# Nanobody substitutions against a tetratricopeptide repeat protein

The site on this tetratricopeptide repeat protein from an uncultured Nostoc species posed a mixed chemical problem. Its helices and loops placed hydrophobic side chains beside histidines, an aspartate and exposed backbone, so a nanobody had to cover nonpolar surface while satisfying polar groups. All structures and outcomes here came from computation, not from laboratory measurement.

Target sequence: LGENHLDVATSLNNLAQLYESTERYSKAEPLYQQALEVSKRLLGDNHPDVAISLNNLAALYRKTRRYRKAKPLFEQALKICEQTLGVSHPTTMTIRANYANFLTEAYH

Starting nanobody: QVQLVESGGGLVQVGGSLRLSCVVSGSTFSDDSVGWYRQAPGKRREMVADIFTAGSTLYAGSVKGRFTISRDNAKKTSYLQMNNVKPEDTGVYYCRLGSLNAYWGQGTQVTVSS

Computed backbone of the complex, before any changes:
Amino acid sequence: LGENHLDVATSLNNLAQLYESTERYSKAEPLYQQALEVSKRLLGDNHPDVAISLNNLAALYRKTRRYRKAKPLFEQALKICEQTLGVSHPTTMTIRANYANFLTEAYH
Amino acid sequence: QVQLVESGGGLVQVGGSLRLSCVVSGSTFSDDSVGWYRQAPGKRREMVADIFTAGSTLYAGSVKGRFTISRDNAKKTSYLQMNNVKPEDTGVYYCRLGSLNAYWGQGTQVTVSS
Repeated sequence: LGENHLDVATSLNNLAQLYESTERYSKAEPLYQQALEVSKRLLGDNHPDVAISLNNLAALYRKTRRYRKAKPLFEQALKICEQTLGVSHPTTMTIRANYANFLTEAYH
Repeated sequence: QVQLVESGGGLVQVGGSLRLSCVVSGSTFSDDSVGWYRQAPGKRREMVADIFTAGSTLYAGSVKGRFTISRDNAKKTSYLQMNNVKPEDTGVYYCRLGSLNAYWGQGTQVTVSS
């Protein structure tokens, strides 16, 4: 109806994280993808919400060893956060740590 | 408890100006992005403007050049200056603090009349 569709994106992401935490990755993935698409349509490609959604989907791809899919998403998420939140912002630092951990796992 | 209180809404004539304020309590404020969103009857809530913690701003294409978002971290307040308003600017304007799991205010009505 005329409700807040940003709340829908948030709910989809949170449900995806619940499925991921119980290792039900095949159920989590489409929810993360949908949350990302909704966020992009509502806020544009360069919003921190989109960066957080990108990071979460990338982390799922990392956990399922789909590193080629994960890498560009981590890179985009970090770029958005650095530009919008700053390099020292806690969210940026979390995503930077996630990206560093991903690189270690994927490439030694 | 985090609270966001919008004010400054009301009736404004086409081409006129209005300034909205959002006062935040129960939060550091400066660590969070703040934005203004609006919802017309029967439509989805849409982004109007965001001001991020690094200082950059983002505007919806429909308001760019007419609206200006700003913040005063000392007063824990965000402002939306609405200039040259149009009928399509009518709606309830909400303040948003943070990102994905953000806090929302109750909204303030802006009505643009000819």

Numbering ran sequentially along each chain, not by an antibody scheme. Initially, the binder's CDR2 loop lay against target His47, Pro48, Thr84, Leu85 and His89, its CDR3 met Thr10, Asn13, Asp49 and Ile52, and its framework covered Leu6 and Leu43. Each step modified the best design so far and was judged against it.

## The CDR2 tip and CDR3

Step 1 changed binder Ala54 to Ile. The alanine had rested on target Thr84 and Leu85, with a backbone hydrogen bond to Thr84. Grafting in isoleucine left the predicted grip about the same, and alanine was retained. Ile54 kept those contacts and reached target Gln83. Elsewhere, binder Asn101 gained a hydrogen bond to target Asn14, while binder Trp104 lost contact with target Asn4.

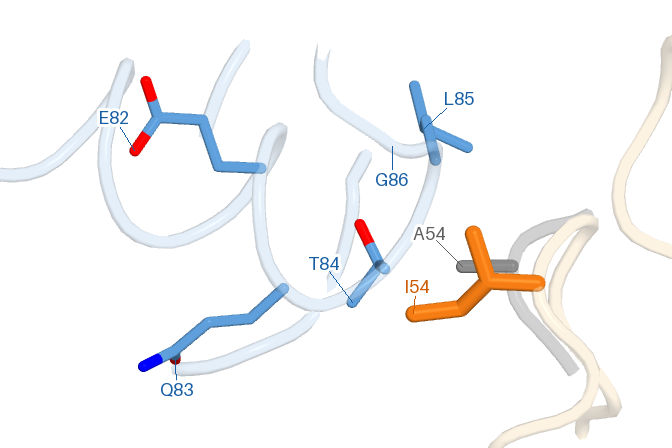
Binder Ala54 to Ile beside target Gln83, Thr84 and Leu85, with the old side chain gray, the new one orange and target residues blue. Each close-up shows one of several predicted models, with close polar atoms joined by dashes; only those that persist from model to model count as bonds in the text.

Step 2 changed the same Ala54, on target Thr84 and Leu85, to Lys. According to the model, this likely diminished binding greatly. No reliable pose emerged, perhaps because a long, charged side chain fitted poorly against this helix end.

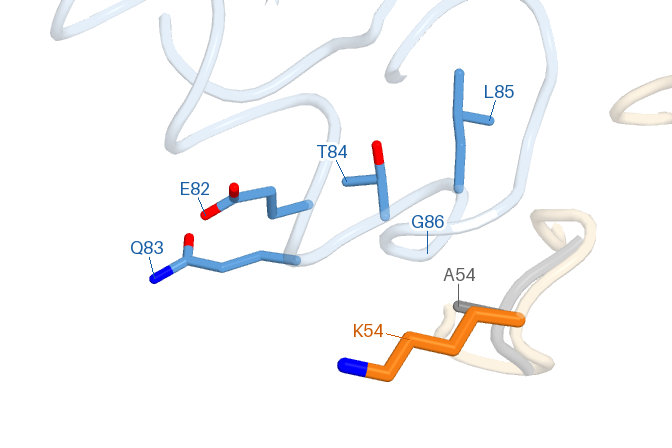
Binder Ala54 to Lys near target Thr84 and Leu85.

Step 3 changed binder Ser99, which had only grazed target Pro48, Asp49 and Ile52, to Thr. What followed was a predicted enhancement of binding, and Thr99 was carried forward. It packed against Pro48, suggesting that the added methyl group supplied nonpolar contact with the proline ring.

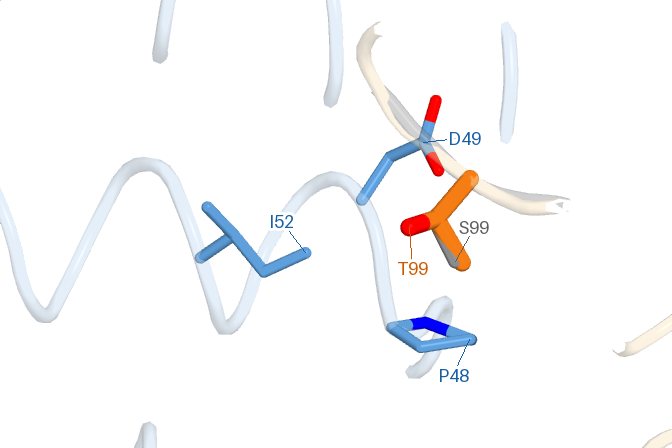
Binder Ser99 to Thr near target Pro48, Asp49 and Ile52.

## The surface around target Pro48 and Leu85

Step 4 combined binder Phe52 to Val, Ser56 to Asn and Arg96 to Tyr. Phe52 had lain against target His47, Pro48 and Thr84, Ser56 had brushed Gln83 and Thr84, and Arg96 had formed a salt bridge with Asp49. The set sharply loosened the predicted grip, leaving no dependable pose. Losing either the aromatic ring or the charge pair could have been responsible.

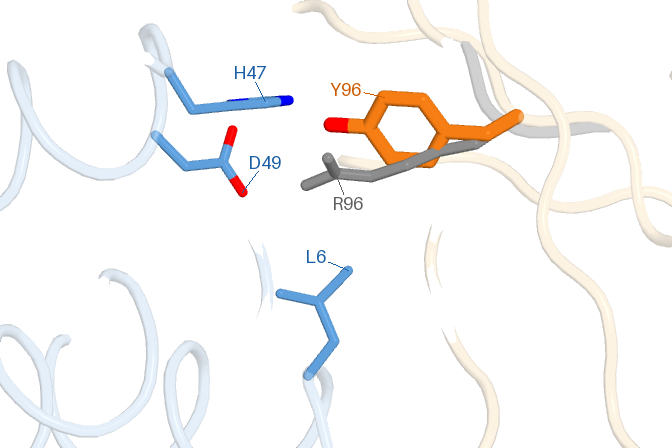
Binder Arg96 to Tyr near target His47 and Asp49, overlaid on the earlier design's pose.

Step 5 changed binder Ser33, in CDR1 and in marginal contact with target Leu85, to Leu. The model indicated that binding likely fell steeply, and it could not place the binder with confidence. Although leucine matched its neighbour's chemistry, there may have been too little room.

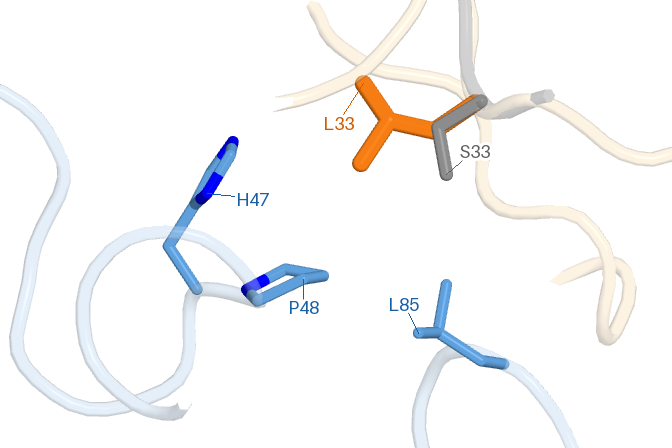
Binder Ser33 to Leu near target His47, Pro48 and Leu85.

Step 6 combined binder Ser33 to Ala, Ser56 to Leu and Thr99 to Ser. The serines had skimmed target Leu85 and the Gln83–Thr84 pair, respectively, and Thr99 had covered Pro48. Severe impairment was predicted, with no settled pose. Ser99 had been tolerated in the starting design, so the other substitutions probably contributed.

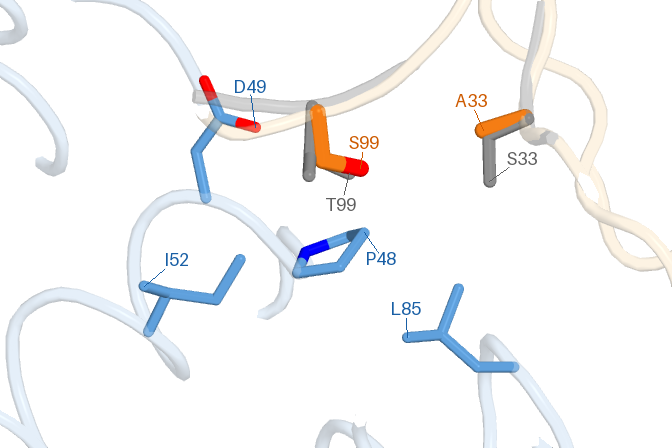
Binder Thr99 to Ser and Ser33 to Ala near target Pro48 and Leu85, overlaid on the earlier design's pose.

Step 7 paired binder Phe52 to Ile with Ala54 to Tyr. Both original residues had touched target Thr84, with Phe52 also on His47 and Pro48, and Ala54 on Leu85. Grafting in the pair greatly weakened the modelled hold, and the arrangement became uncertain. One substitution removed a flat packing surface and the other added bulk, but their effects were not separated.

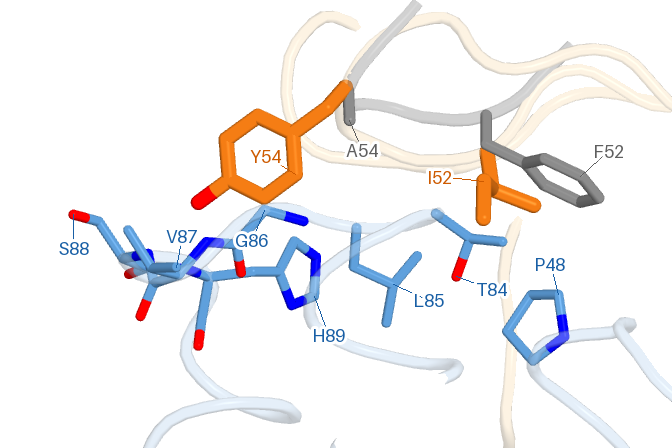
Binder Ala54 to Tyr and Phe52 to Ile near target Pro48, Thr84 and Leu85, overlaid on the earlier design's pose.

Step 8 changed binder Ser33, at the edge of target Leu85, to Lys. By the model's account, binding likely dropped substantially, and no credible complex formed. Since leucine had fared similarly, size was a plausible shared cause.

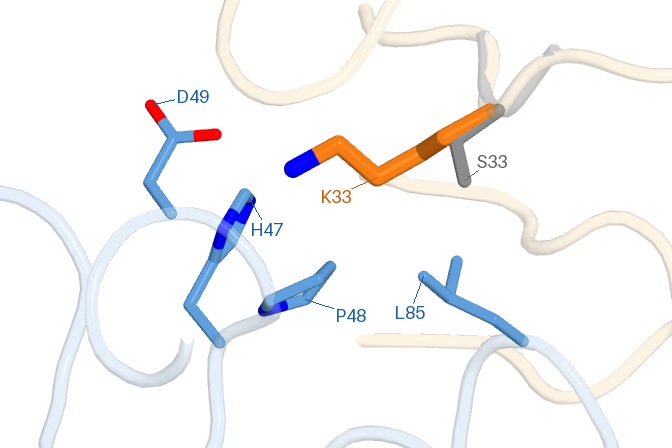
Binder Ser33 to Lys near target Pro48, Asp49 and Leu85, overlaid on the earlier design's pose.

## The target's Gln83–His89 segment and its surroundings

Step 9 paired binder Thr53 to Asp with Leu58 to Phe. Thr53 had hydrogen-bonded to the backbone of target Leu85 and leaned on His89, while Leu58 had lightly touched Leu43 and His47. A large predicted impairment followed, without a trustworthy pose. A carboxylate cannot donate a hydrogen bond as threonine's hydroxyl can, though the larger Phe58 may also have interfered.

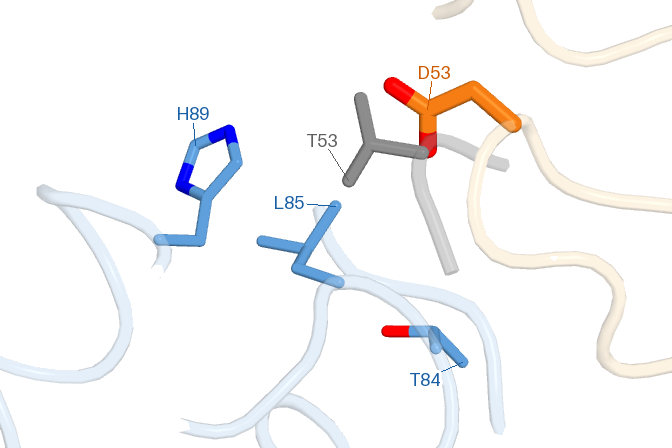
Binder Thr53 to Asp near target Thr84, Leu85 and His89.

Step 10 changed binder Ala54, seated on target Thr84 and Leu85, to Arg. This markedly loosened the computed grip and left the binder's placement unresolved. As with lysine, a long cationic side chain appeared unsuited to the position.

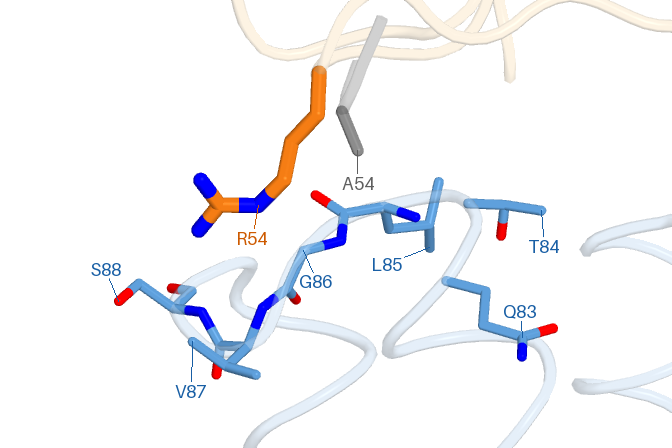
Binder Ala54 to Arg near target Thr84, Leu85 and Gly86, overlaid on the earlier design's pose.

Step 11 paired binder Ala54 to Thr with Leu100 to Met. Ala54 had met target Thr84 and Leu85, while Leu100 had packed against Asn13 and Ile52 and bonded through its backbone to Asp49. The model suggested that the pair likely enhanced binding, and both were kept. Thr54 preserved alanine's contacts and added hydrogen bonds to the backbone of target Gln83 and Thr84. Met100 preserved leucine's and also packed against target Thr10, although binder Thr53 lost contact with target His89. A hydroxyl suits the free carbonyls at a helix end, and flexible methionine can follow an uneven surface, so either could have helped.

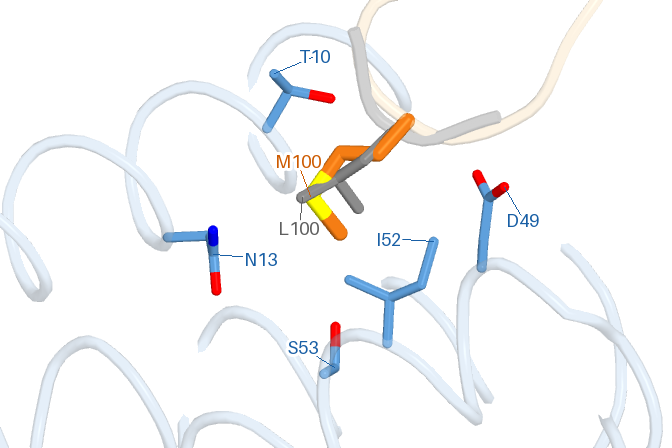
Binder Leu100 to Met among target Thr10, Asn13, Asp49 and Ile52.

Step 12 combined binder Asp31 to Thr, Asp32 to Tyr and Ser56 to Asn. Asp31 had bonded through its backbone to target His89, Asp32 had lacked a steady partner, and Ser56 had grazed Gln83 and Thr84. Enhanced binding was predicted, and all three were carried forward. Thr31 kept the backbone bond, Tyr32 still had no consistent contact, and Asn56 hydrogen-bonded to the backbone of target Gln83. That bond or the removal of two negative charges might explain the gain. Asn56 thus seemed an unlikely cause of the loss in step 4.

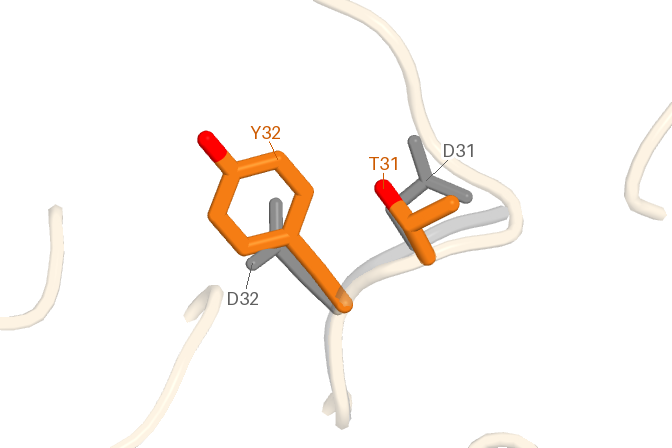
Binder Asp31 to Thr and Asp32 to Tyr, with no target residue close enough to be drawn.

Step 13 changed binder Thr54 to Tyr. The threonine had bonded to the backbone of target Gln83 and Thr84 and packed against Thr84 and Leu85. Grafting in tyrosine drastically loosened the predicted grip, and no convincing pose remained. Its ring was probably too bulky, and its hydroxyl too distant to replace threonine's.

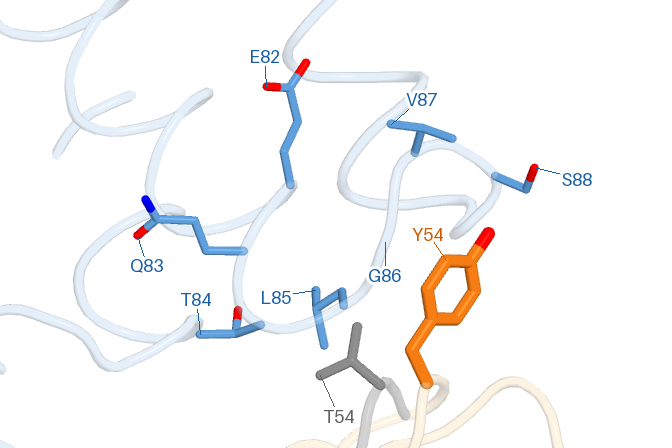
Binder Thr54 to Tyr near target Gln83, Thr84 and Leu85.

## CDR2 and CDR3 around target His47 and Asp49

Step 14 paired binder Phe52 to Ser with Met100 to Val. Phe52 had covered target His47, Pro48 and Thr84, while Met100 had spanned Thr10, Asn13 and Ile52. In the model's view, binding likely declined heavily, with no well-defined complex. Both replacements were shorter and may have left gaps.

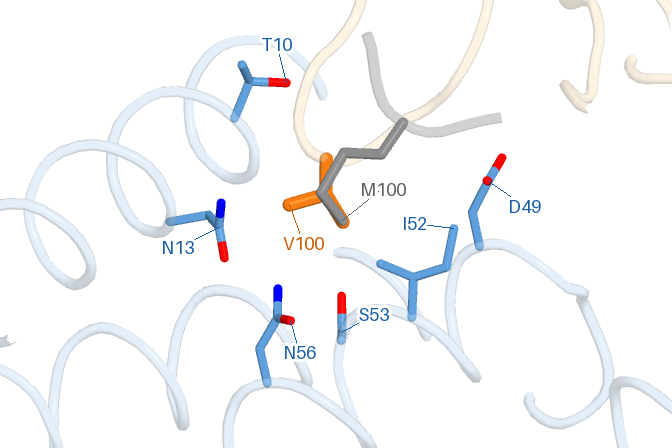
Binder Met100 to Val near target Thr10, Asn13 and Ile52.

Step 15 combined binder Phe52 to Tyr, Thr53 to Gly and Arg96 to Gly. Phe52 had rested on target His47, Pro48 and Thr84, Thr53 had bonded to the Thr84 and Leu85 backbone and again touched His89, and Arg96 had paired with Asp49. The computed result was a major impairment and an unreliable pose. The glycines removed a hydroxyl and a salt bridge and may have slackened the loops, so tyrosine could not be judged separately.

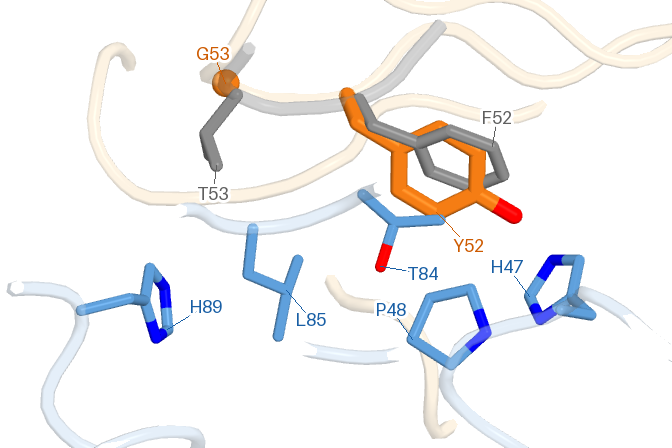
Binder Phe52 to Tyr and Thr53 to Gly near target His47, Thr84 and Leu85, overlaid on the earlier design's pose.

Step 16 changed binder Thr54, the partner of target Gln83, Thr84 and Leu85, to Leu. The predicted grip became far looser, and the binder found no assured position. Loss of the hydroxyl seemed an incomplete explanation, since alanine and isoleucine had been tolerated earlier. Shape probably mattered, as leucine branches farther from the backbone than isoleucine or threonine.

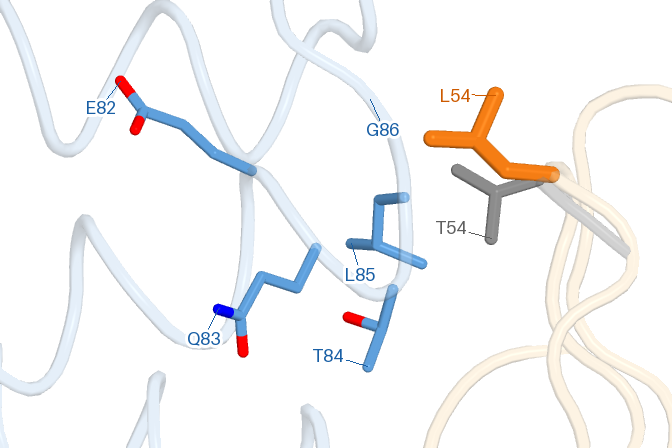
Binder Thr54 to Leu near target Gln83, Thr84 and Leu85, overlaid on the earlier design's pose.

Step 17 paired binder Asp50 to Ala with Asn101 to His. Asp50 had hydrogen-bonded to and packed against target His47, whereas Asn101 had only skirted Thr10 and Asn14. The model implied that binding likely suffered greatly, and it offered no firm pose. Losing the histidine's partner was a plausible but unisolated cause.

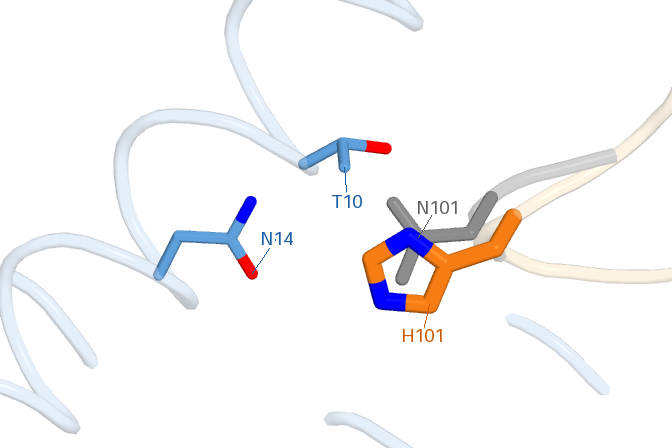
Binder Asn101 to His near target Thr10 and Asn14.

Step 18 combined binder Asp50 to Asn, Asn56 to Arg and Leu58 to Lys. Asp50 and Leu58 had both contacted target His47, and Asn56 had bonded to the Gln83 backbone. Profound impairment was predicted, with the docking left in doubt. Removing an acid and adding two bases may have made the surroundings of His47 too positive.

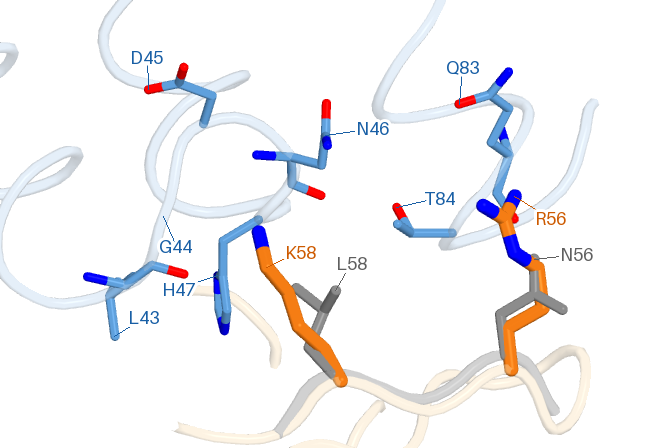
Binder Leu58 to Lys and Asn56 to Arg near target Leu43, His47 and Gln83, overlaid on the earlier design's pose.

Step 19 changed binder Phe52, lying across target His47, Pro48 and Thr84, to Leu. Grafting in leucine strongly reduced the modelled hold and yielded no secure pose. This isolated substitution suggested that hydrophobicity alone was insufficient, and that the histidine and proline favored a broad, flat ring.

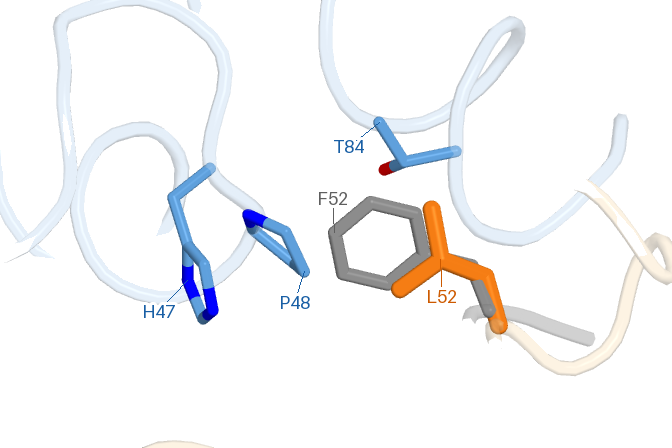
Binder Phe52 to Leu near target His47, Pro48 and Thr84.

## What the target asked of a binder

The best design overall came from step 12 and carried Thr31, Tyr32, Thr54, Asn56, Thr99 and Met100. It was predicted to bind far better than the starting nanobody, with a confidently modelled interface.

Final sequence: QVQLVESGGGLVQVGGSLRLSCVVSGSTFSTYSVGWYRQAPGKRREMVADIFTTGNTLYAGSVKGRFTISRDNAKKTSYLQMNNVKPEDTGVYYCRLGTMNAYWGQGTQVTVSS

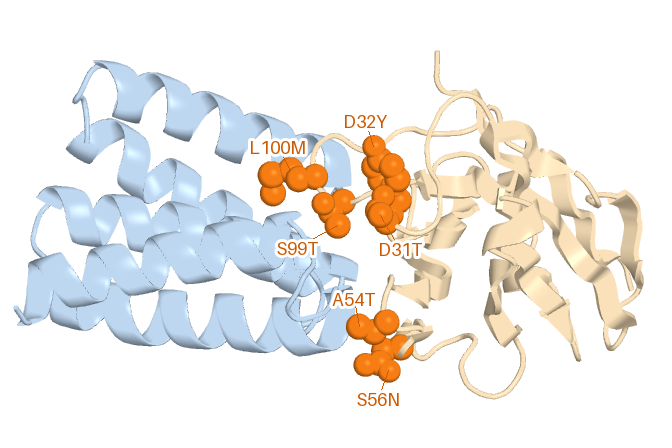
The final complex, with the target pale blue, the binder pale orange and side chains that differ from the start as orange spheres.

The predictions favored phenylalanine at binder position 52, over target His47, Pro48 and Thr84, and threonine at 99, against Pro48. They favored compact hydrogen-bonding residues, binder Thr53, Thr54 and Asn56, along the backbone of target Gln83 to Leu85. Binder Met100 suited the surface of target Thr10, Asn13 and Ile52, while binder Asp50 and Arg96 paired with target His47 and Asp49, although these preferences rested on combined substitutions. The untested framework residues Tyr37, Met47 and Trp104 supplied hydrophobic cover for target Leu6 and Leu43.

The predictions disfavored large side chains at binder position 33, leucine, tyrosine or long basic residues at 54, and nonaromatic replacements at 52. They also disfavored every combination that removed binder Asp50, Thr53 or Arg96.